The target is the endoribonuclease YbeY from Proteocatella.

Target sequence: MIELNYDLGEYAEDISDEIIEKIRHIISEALEIHGLSGSYEVSLSFVDDEEIREINCQYRKKDTKTDVLSFPMFTREEIDTMTNSQAQALSAAPELLGDIIISVPTAKTQAIDYNHSFTREVCFLACHSILHLLGYDHENSEETAVMQDMERQILGKAGITREHDHEGN

Starting nanobody, numbered sequentially along the chain: QVQLAESGGGLVQPGGSLRLSCSASGGNGPFTYLGWYRQAPGKQRELVASIQDIVRDRTNYADSVKGRFTISRDNVEKRVYLEMNNLKPEDTAVYYCNARTVDGKYWGQGTQVTVSS

The predicted pose of the binder on its target:
């Protein structure tokens, strides 16, 4: 079960209820694929480029904007321990998996640059971010391939399909 | 690894005010959840107030304290505060600071608040 707590900031006209429900579905599929059957919470915030740059500077010591930031509450080992349990015990309160922070202006720019819808771009960023909360990384080509394969599986199960057969079309 | 230290408890008359403070040290990454809990004798520990999320503070209050207590924090200095106004005898309890980070869930040792005439 997933509790998605979100803050649209100034972007209520950009982030529809449909987008939020797609993101909820993406997170639910990610949890299911990883065998996380308990009760979980994710914090999701939509911000501008200056806000995300300030957060990146404060907590990551990188004074630059980015499309998304993820702040996990569990290490990879802790996630693996949770998924290795045959019967996940439900707590009285959801376990906080962490924070996902998305820059809406950058998502709009990337949607145009990658020639797909804003909805698909936001859903991709959310999918990428939940995998980071679950302990995935992409520091090398092998990790990148694993993460990309997992992203394809989750987006496919959530009904967020590719709109074109390749980027050059 | 994370250590929490509460202060500001004491004896106060009904209708009075107290300000609790909790300082956190150690740990990696941000404190994305900070909370105050309390435990009266013979009762279970209960949430009083919490403050979370990295971008903008999202607060939550127990119904029994809403409108009287205010939680706030300083993420740079790693402090969380509980401003308690219009205190009542039923607010008498040991108050505990709680923090959640990637390193785990941490509790302070508690500070006693006693509301009595």
């Amino acid at each position: 079960m997933i509790e998605l707590n979100y803050d649209l900031g100034e972007y209520a006209e950009d982030i529809s209820d449909e987008i939020i429900e797609k993101i909820r579905h993406i997170i639910s599929e990610a949890l299911e694929i990883h065998g996380l059957s308990g009760s979980y919470e994710v914090s999701l915030s939509f911000v501008d480029d200056e806000e995300i740059r300030e957060i990146n500077c404060q907590y990551r010591k990188k004074d630059t904007k980015t499309d998304v930031l993820s702040f996990p509450m569990f290490t990879r080992e802790e996630i693996d321990t949770m998924t290795n349990s045959q019967a996940q015990a439900l707590s009285a309160a959801p376990e906080l998996l962490g924070d996902i922070i998305i820059s809406v202006p950058t998502a709009k720019t990337q949607a145009i640059d990658y020639n797909h819808s804003f909805t698909r771009e936001v859903c991709f960023l959310a999918c990428h971010s939940i995998l980071h909360l679950l302990g995935y990384d992409h520091e090398n080509s092998e990790e990148t391939a694993v993460m990309q394969d997992m992203e394809r599986q989750i987006l496919g199960k959530a009904g967020i399909t590719r709109e074109h057969d390749h980027e050059g079309n | 690894q994370v250590q929490l230290a509460e202060s500001g408890g004491g004896l106060v008359q009904p209708g009075g005010s107290l300000r609790l403070s909790c300082s956190a040290s150690g740990g990696n990454g941000p404190f994305t959840y900070l909370g105050w809990y309390r435990q009266a004798p013979g009762k279970q520990r209960e949430l009083v107030a919490s403050i979370q999320d990295i971008v903008r503070d999202r607060t939550n209050y127990a119904d029994s304290v809403k409108g009287r207590f205010t939680i706030s924090r300083d993420n740079v200095e790693k402090r969380v505060y509980l401003e308690m106004n219009n205190l009542k005898p039923e607010d008498t309890a040991v108050y505990y600071c709680n923090a959640r980070t990637v390193d785990g869930k941490y509790w302070g040792q508690g500070t006693q608040v006693t509301v009595s005439s």

The structures here are computed rather than measured, so every effect on binding is a prediction too.

The first step, T101W in the nanobody's CDR3, leaves predicted affinity about the same. Threonine only grazes the target's M73, and the much larger tryptophan does no more than brush P72 and M73. Nearby, the binder's V102 gains contact with target T75, while its K105 loses a salt bridge to E95 and its R56 a hydrogen bond to the F46 backbone. The starting design stays.

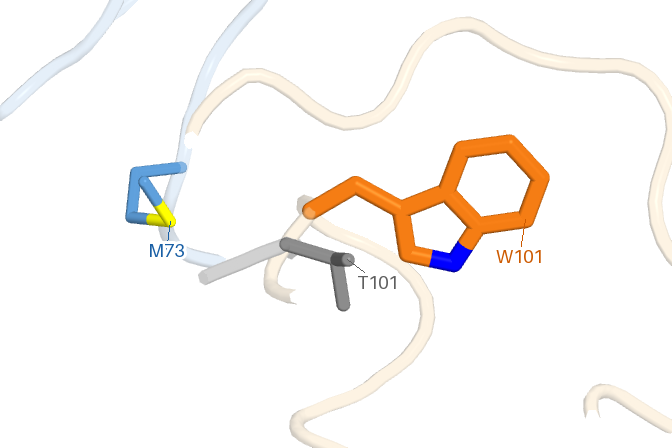
T101W beside target M73, with the old side chain in gray, the new one in orange and target residues in blue. Dashes in these pictures mark polar contacts in a single prediction; the discussion ignores those that don't recur across predictions.

Next comes I54N/V55T in CDR2, which is predicted to weaken binding sharply. The binder's I54 normally nestles among target I55, Y59, F71, D99 and I101, with a backbone hydrogen bond to D99, and its V55 rests on S45, V47 and I101. With both made polar, the model cannot place the nanobody reliably. This largely hydrophobic patch probably offers too little to repay the cost of stripping water from polar groups.

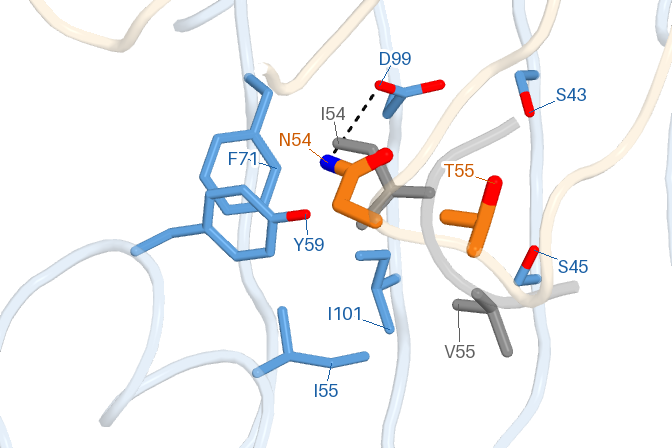
I54N/V55T with target S45, I55, Y59, F71, D99 and I101.

With L34A/Q52R, predicted affinity rises. Binder position 34, in CDR1, makes no lasting target contact as either residue. In CDR2, Q52 donated a hydrogen bond to target E41, whereas arginine forms a salt bridge with it and also lies against L96. The pose shifts, bringing the binder's T32 onto target Y59 and its Y33 and R100 to M73, while P30 leaves F71 and V102 leaves M73. Pairing opposite charges is a plausible source of the gain, though the two mutations are not tested apart. Both carry forward in the best design so far.

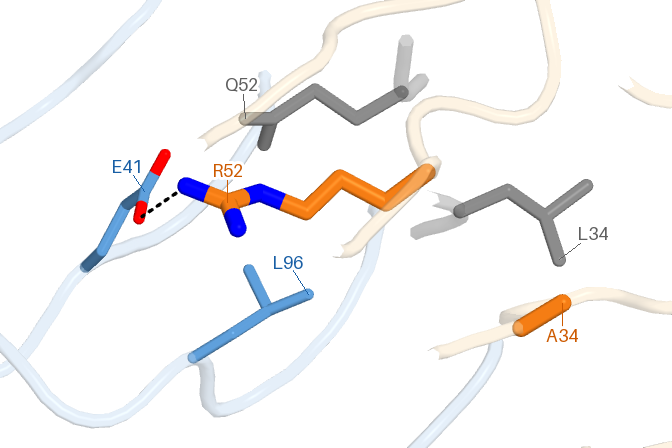
Q52R/L34A with target E41 and L96.

F31E, in CDR1, is expected to reduce affinity. Phenylalanine and glutamate each make only glancing contact with target Y59, so direct contacts explain little. However, the binder's I54 loses its backbone hydrogen bond to D99, which suggests that F31 helps hold the neighboring loops in shape. The phenylalanine stays.

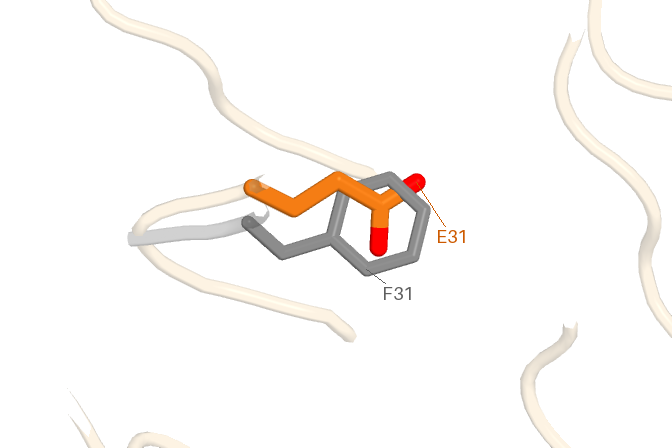
F31E, with no target residue close enough to be drawn.

The step to I54L brings a large predicted loss. Leucine still meets target Y59, F71 and D99, but gives up the contact with I101 and the backbone hydrogen bond to D99. The two residues are isomers that differ in where the side chain branches, so the site appears to read shape as well as hydrophobicity.

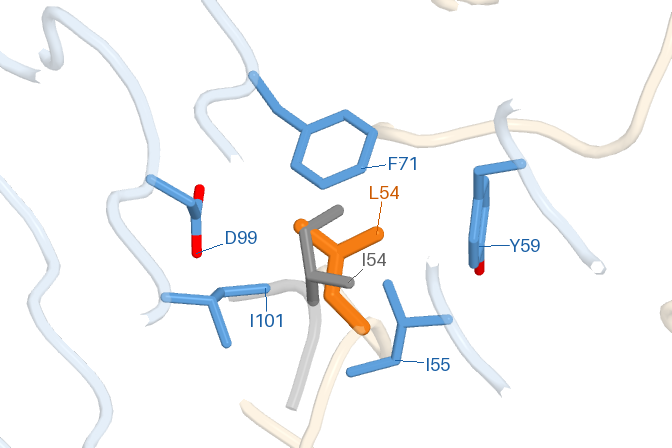
I54L among target I55, Y59, F71, D99 and I101.

Predicted affinity is much lower with F31L/V55L. At binder position 31, leucine loses even the faint touch on target Y59. At position 55, valine sat on the strand residues S45, V47 and I101, while leucine keeps I101 but trades the others for I55 in a target helix. The compact valine may fit the strand surface better, although the change at 31 could share the blame.

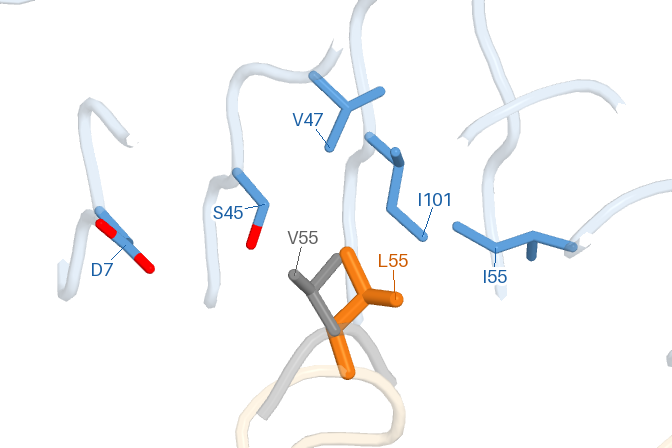
V55L with target D7, S45, V47, I55 and I101.

N28Y/I54Y is predicted to weaken binding greatly. In CDR1, N28 skimmed target K61, and its replacement finds no steady partner. Tyrosine at 54 reaches the same Y59, F71, D99 and I101 as isoleucine, but without the backbone hydrogen bond to D99. A new salt bridge from the binder's R52 to D99 does not rescue the pair, which is dropped.

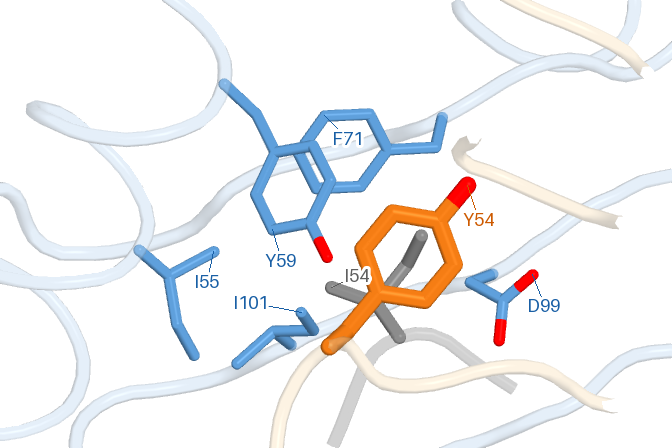
I54Y among target I55, Y59, F71, D99 and I101.

Predicted affinity falls with D53V/R58N, both in CDR2. The binder's D53 sits near target D99, a like charge that might seem worth removing, but it also hydrogen bonds to S43. Valine cannot make that bond and only brushes Y59. At 58, the shorter asparagine keeps just a trace of arginine's contact with target N5. The backbone hydrogen bond from binder I54 to D99 disappears as well.

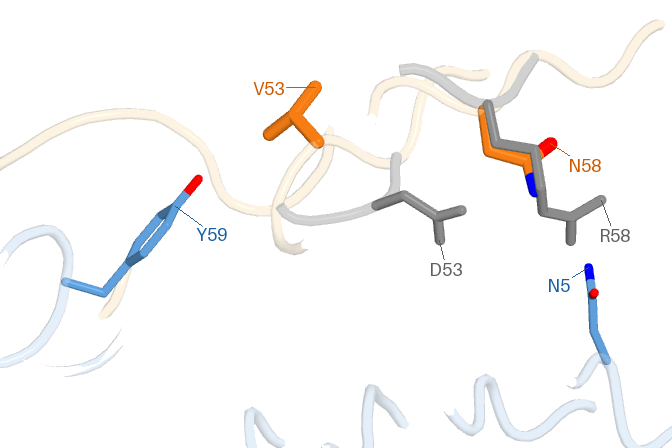
D53V/R58N with target N5 and Y59, the old binder laid onto the new pose.

For F31N/T32L in CDR1, the result is a steep predicted loss. Asparagine at 31 remains marginal to target Y59, while leucine at 32 adds F71 to the Y59 contact that threonine made. The pose shifts, though, and the binder's I54 loses both its hydrogen bond to D99 and its contact with I101. New contacts with target A93, E95 and L96 apparently cannot offset the disturbance to CDR2.

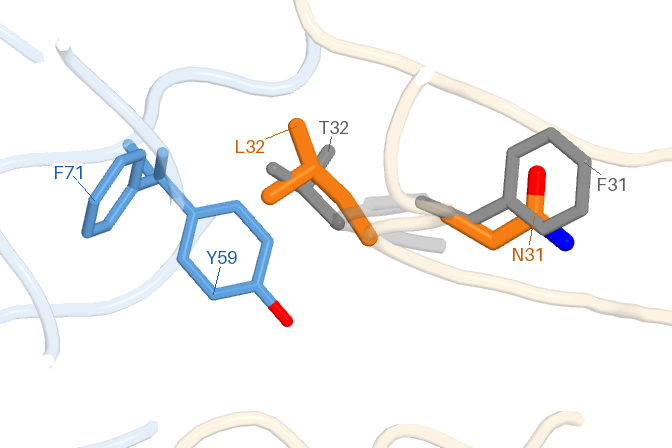
T32L/F31N with target Y59 and F71.

On its own, D53H is expected to reduce affinity. It removes the charge clash with target D99 and makes a backbone hydrogen bond to Y59, but sacrifices the bond to S43. The binder's I54 again loses its hydrogen bond to D99, and V102 comes away from target F71. Aspartate may contribute more by positioning the loop than it costs in repulsion.

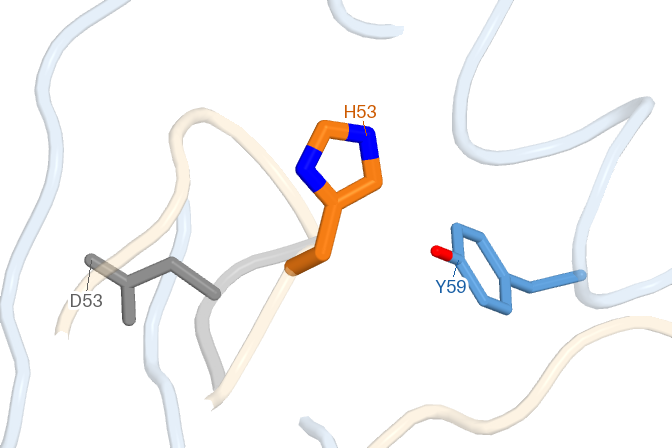
D53H with target Y59, the old binder laid onto the new pose.

Predicted affinity is lower for I54F. The ring covers target Y59, F71, D99 and I101, yet the backbone hydrogen bond to D99 is absent, as it was with leucine and tyrosine. The binder's R52 also switches its salt bridge from E41 to D99. Touching the same residues seems insufficient if the backbone cannot sit as it does with isoleucine.

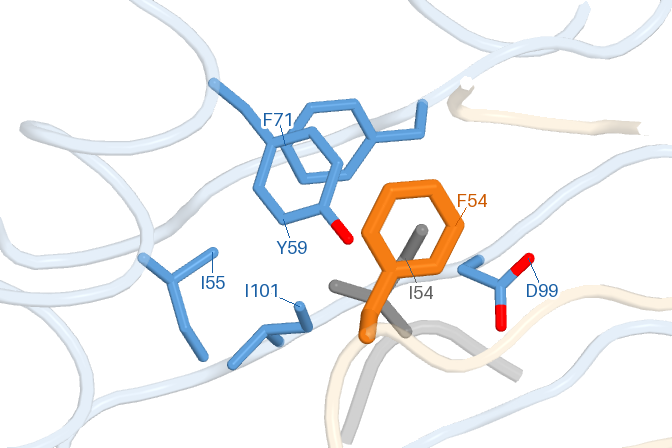
I54F among target I55, Y59, F71, D99 and I101.

Y33M/I54M is expected to cut affinity severely. It replaces the CDR1 tyrosine that leans on target M73 and the isoleucine anchoring CDR2, and no dependable pose emerges. Flexible methionines may define the fit less well, but without a pose the damage cannot be traced to either one. The best design so far is still the L34A/Q52R variant.

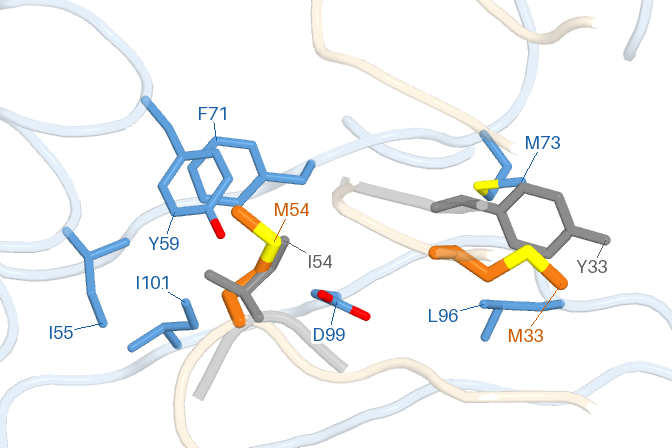
I54M/Y33M with target I55, Y59, F71, M73, L96, D99 and I101.

N28G/T32I is predicted to strengthen binding. Glycine at 28 gives up only a slight touch on target K61. Isoleucine at 32 keeps threonine's branching but replaces its hydroxyl with hydrocarbon, and reaches target F71 as well as Y59. The binder's I54 gains contact with target I55, although R56 loses its salt bridge to D7 and R100 its hydrogen bond to the M73 backbone.

Leucine at 32 reached the same aromatic pair, but alongside F31N and with I54 disturbed. The benefit here may therefore come from adding hydrophobic contact while leaving that anchor seated, though glycine could contribute too. Both mutations are kept.

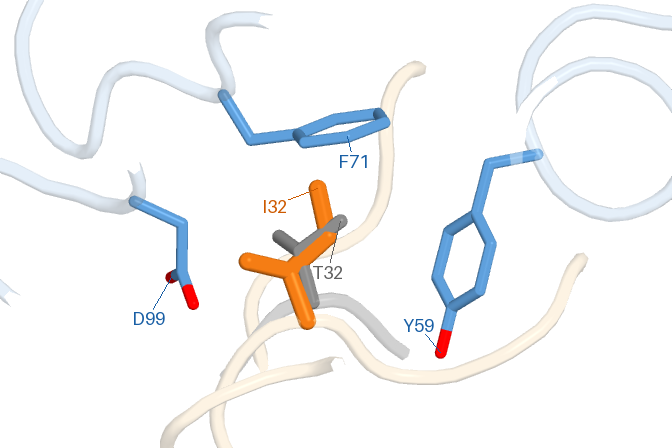
T32I with target Y59, F71 and D99.

With D53T/V102F, predicted affinity drops a long way. Threonine at 53 relieves the repulsion from target D99 but hardly reaches Y59, and the binder's I54 loses its backbone hydrogen bond, as with valine and histidine at 53. In CDR3, V102 contacted target Y59 and F71, whereas phenylalanine keeps F71 and exchanges Y59 for R60. Fresh polar contacts from the binder's R56 and R58 are not enough to compensate.

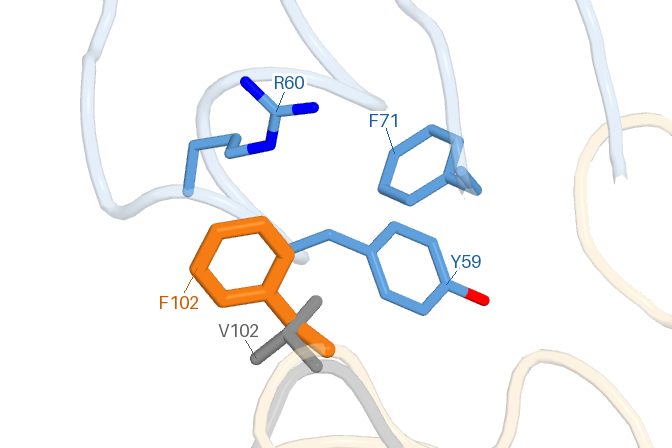
V102F with target Y59, R60 and F71.

D57G, in CDR2, gives a predicted gain. Neither aspartate nor glycine has a stable target contact here, so the effect looks indirect. The binder's R56 recovers its salt bridge to target D7, and its D53 settles against S43. Glycine may let the loop bend more comfortably, and losing a negative charge may help near an acidic surface. The mutation is kept.

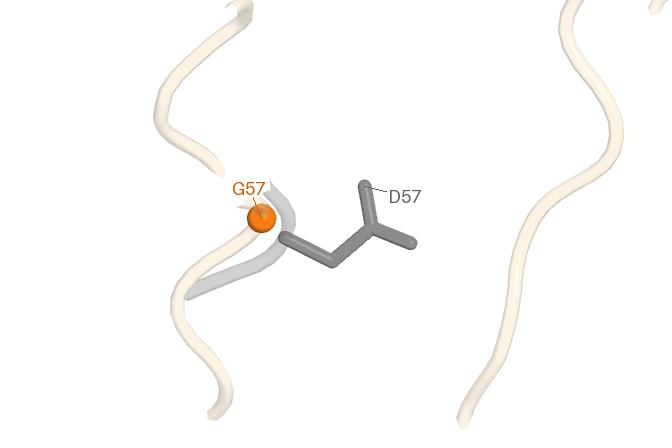
D57G, with no target residue near enough to be drawn.

The best design overall carries N28G/T32I/L34A/Q52R/D57G. Its predicted affinity is far higher than the starting nanobody's, and its interface is modeled with confidence.

Final sequence: QVQLAESGGGLVQPGGSLRLSCSASGGGGPFIYAGWYRQAPGKQRELVASIRDIVRGRTNYADSVKGRFTISRDNVEKRVYLEMNNLKPEDTAVYYCNARTVDGKYWGQGTQVTVSS

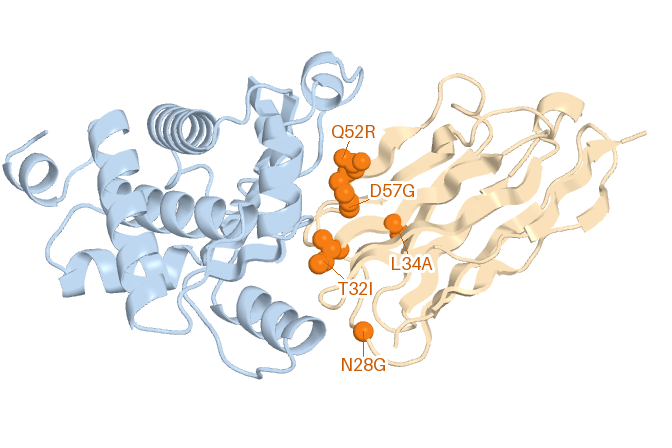
The final complex, with the target in pale blue, the binder in pale orange and side chains that differ from the start as orange spheres.

The predictions favor a binder with compact, branched hydrophobic side chains on the target patch formed by V47, I55, Y59, F71 and I101. Binder I54 is central, together with its backbone hydrogen bond to target D99, and every design that replaces it fares worse. V55 covers the adjacent strands, while I32 and V102 meet the target's Y59 and F71. Along the target's M73, the binder supplies Y33 and R100.

Around this core, the models favor long, positive side chains facing the target's acids: binder R52 and R58 at E41, R56 at D7, and K105 at E78. They also favor glycine at binder position 57, and keeping F31 and D53, which seem to support the I54 anchor despite modest contacts of their own. The changes to avoid, by these predictions, are polar or bulkier residues at 54 and 55, and any swap that adds contacts at the edge while unseating that anchor.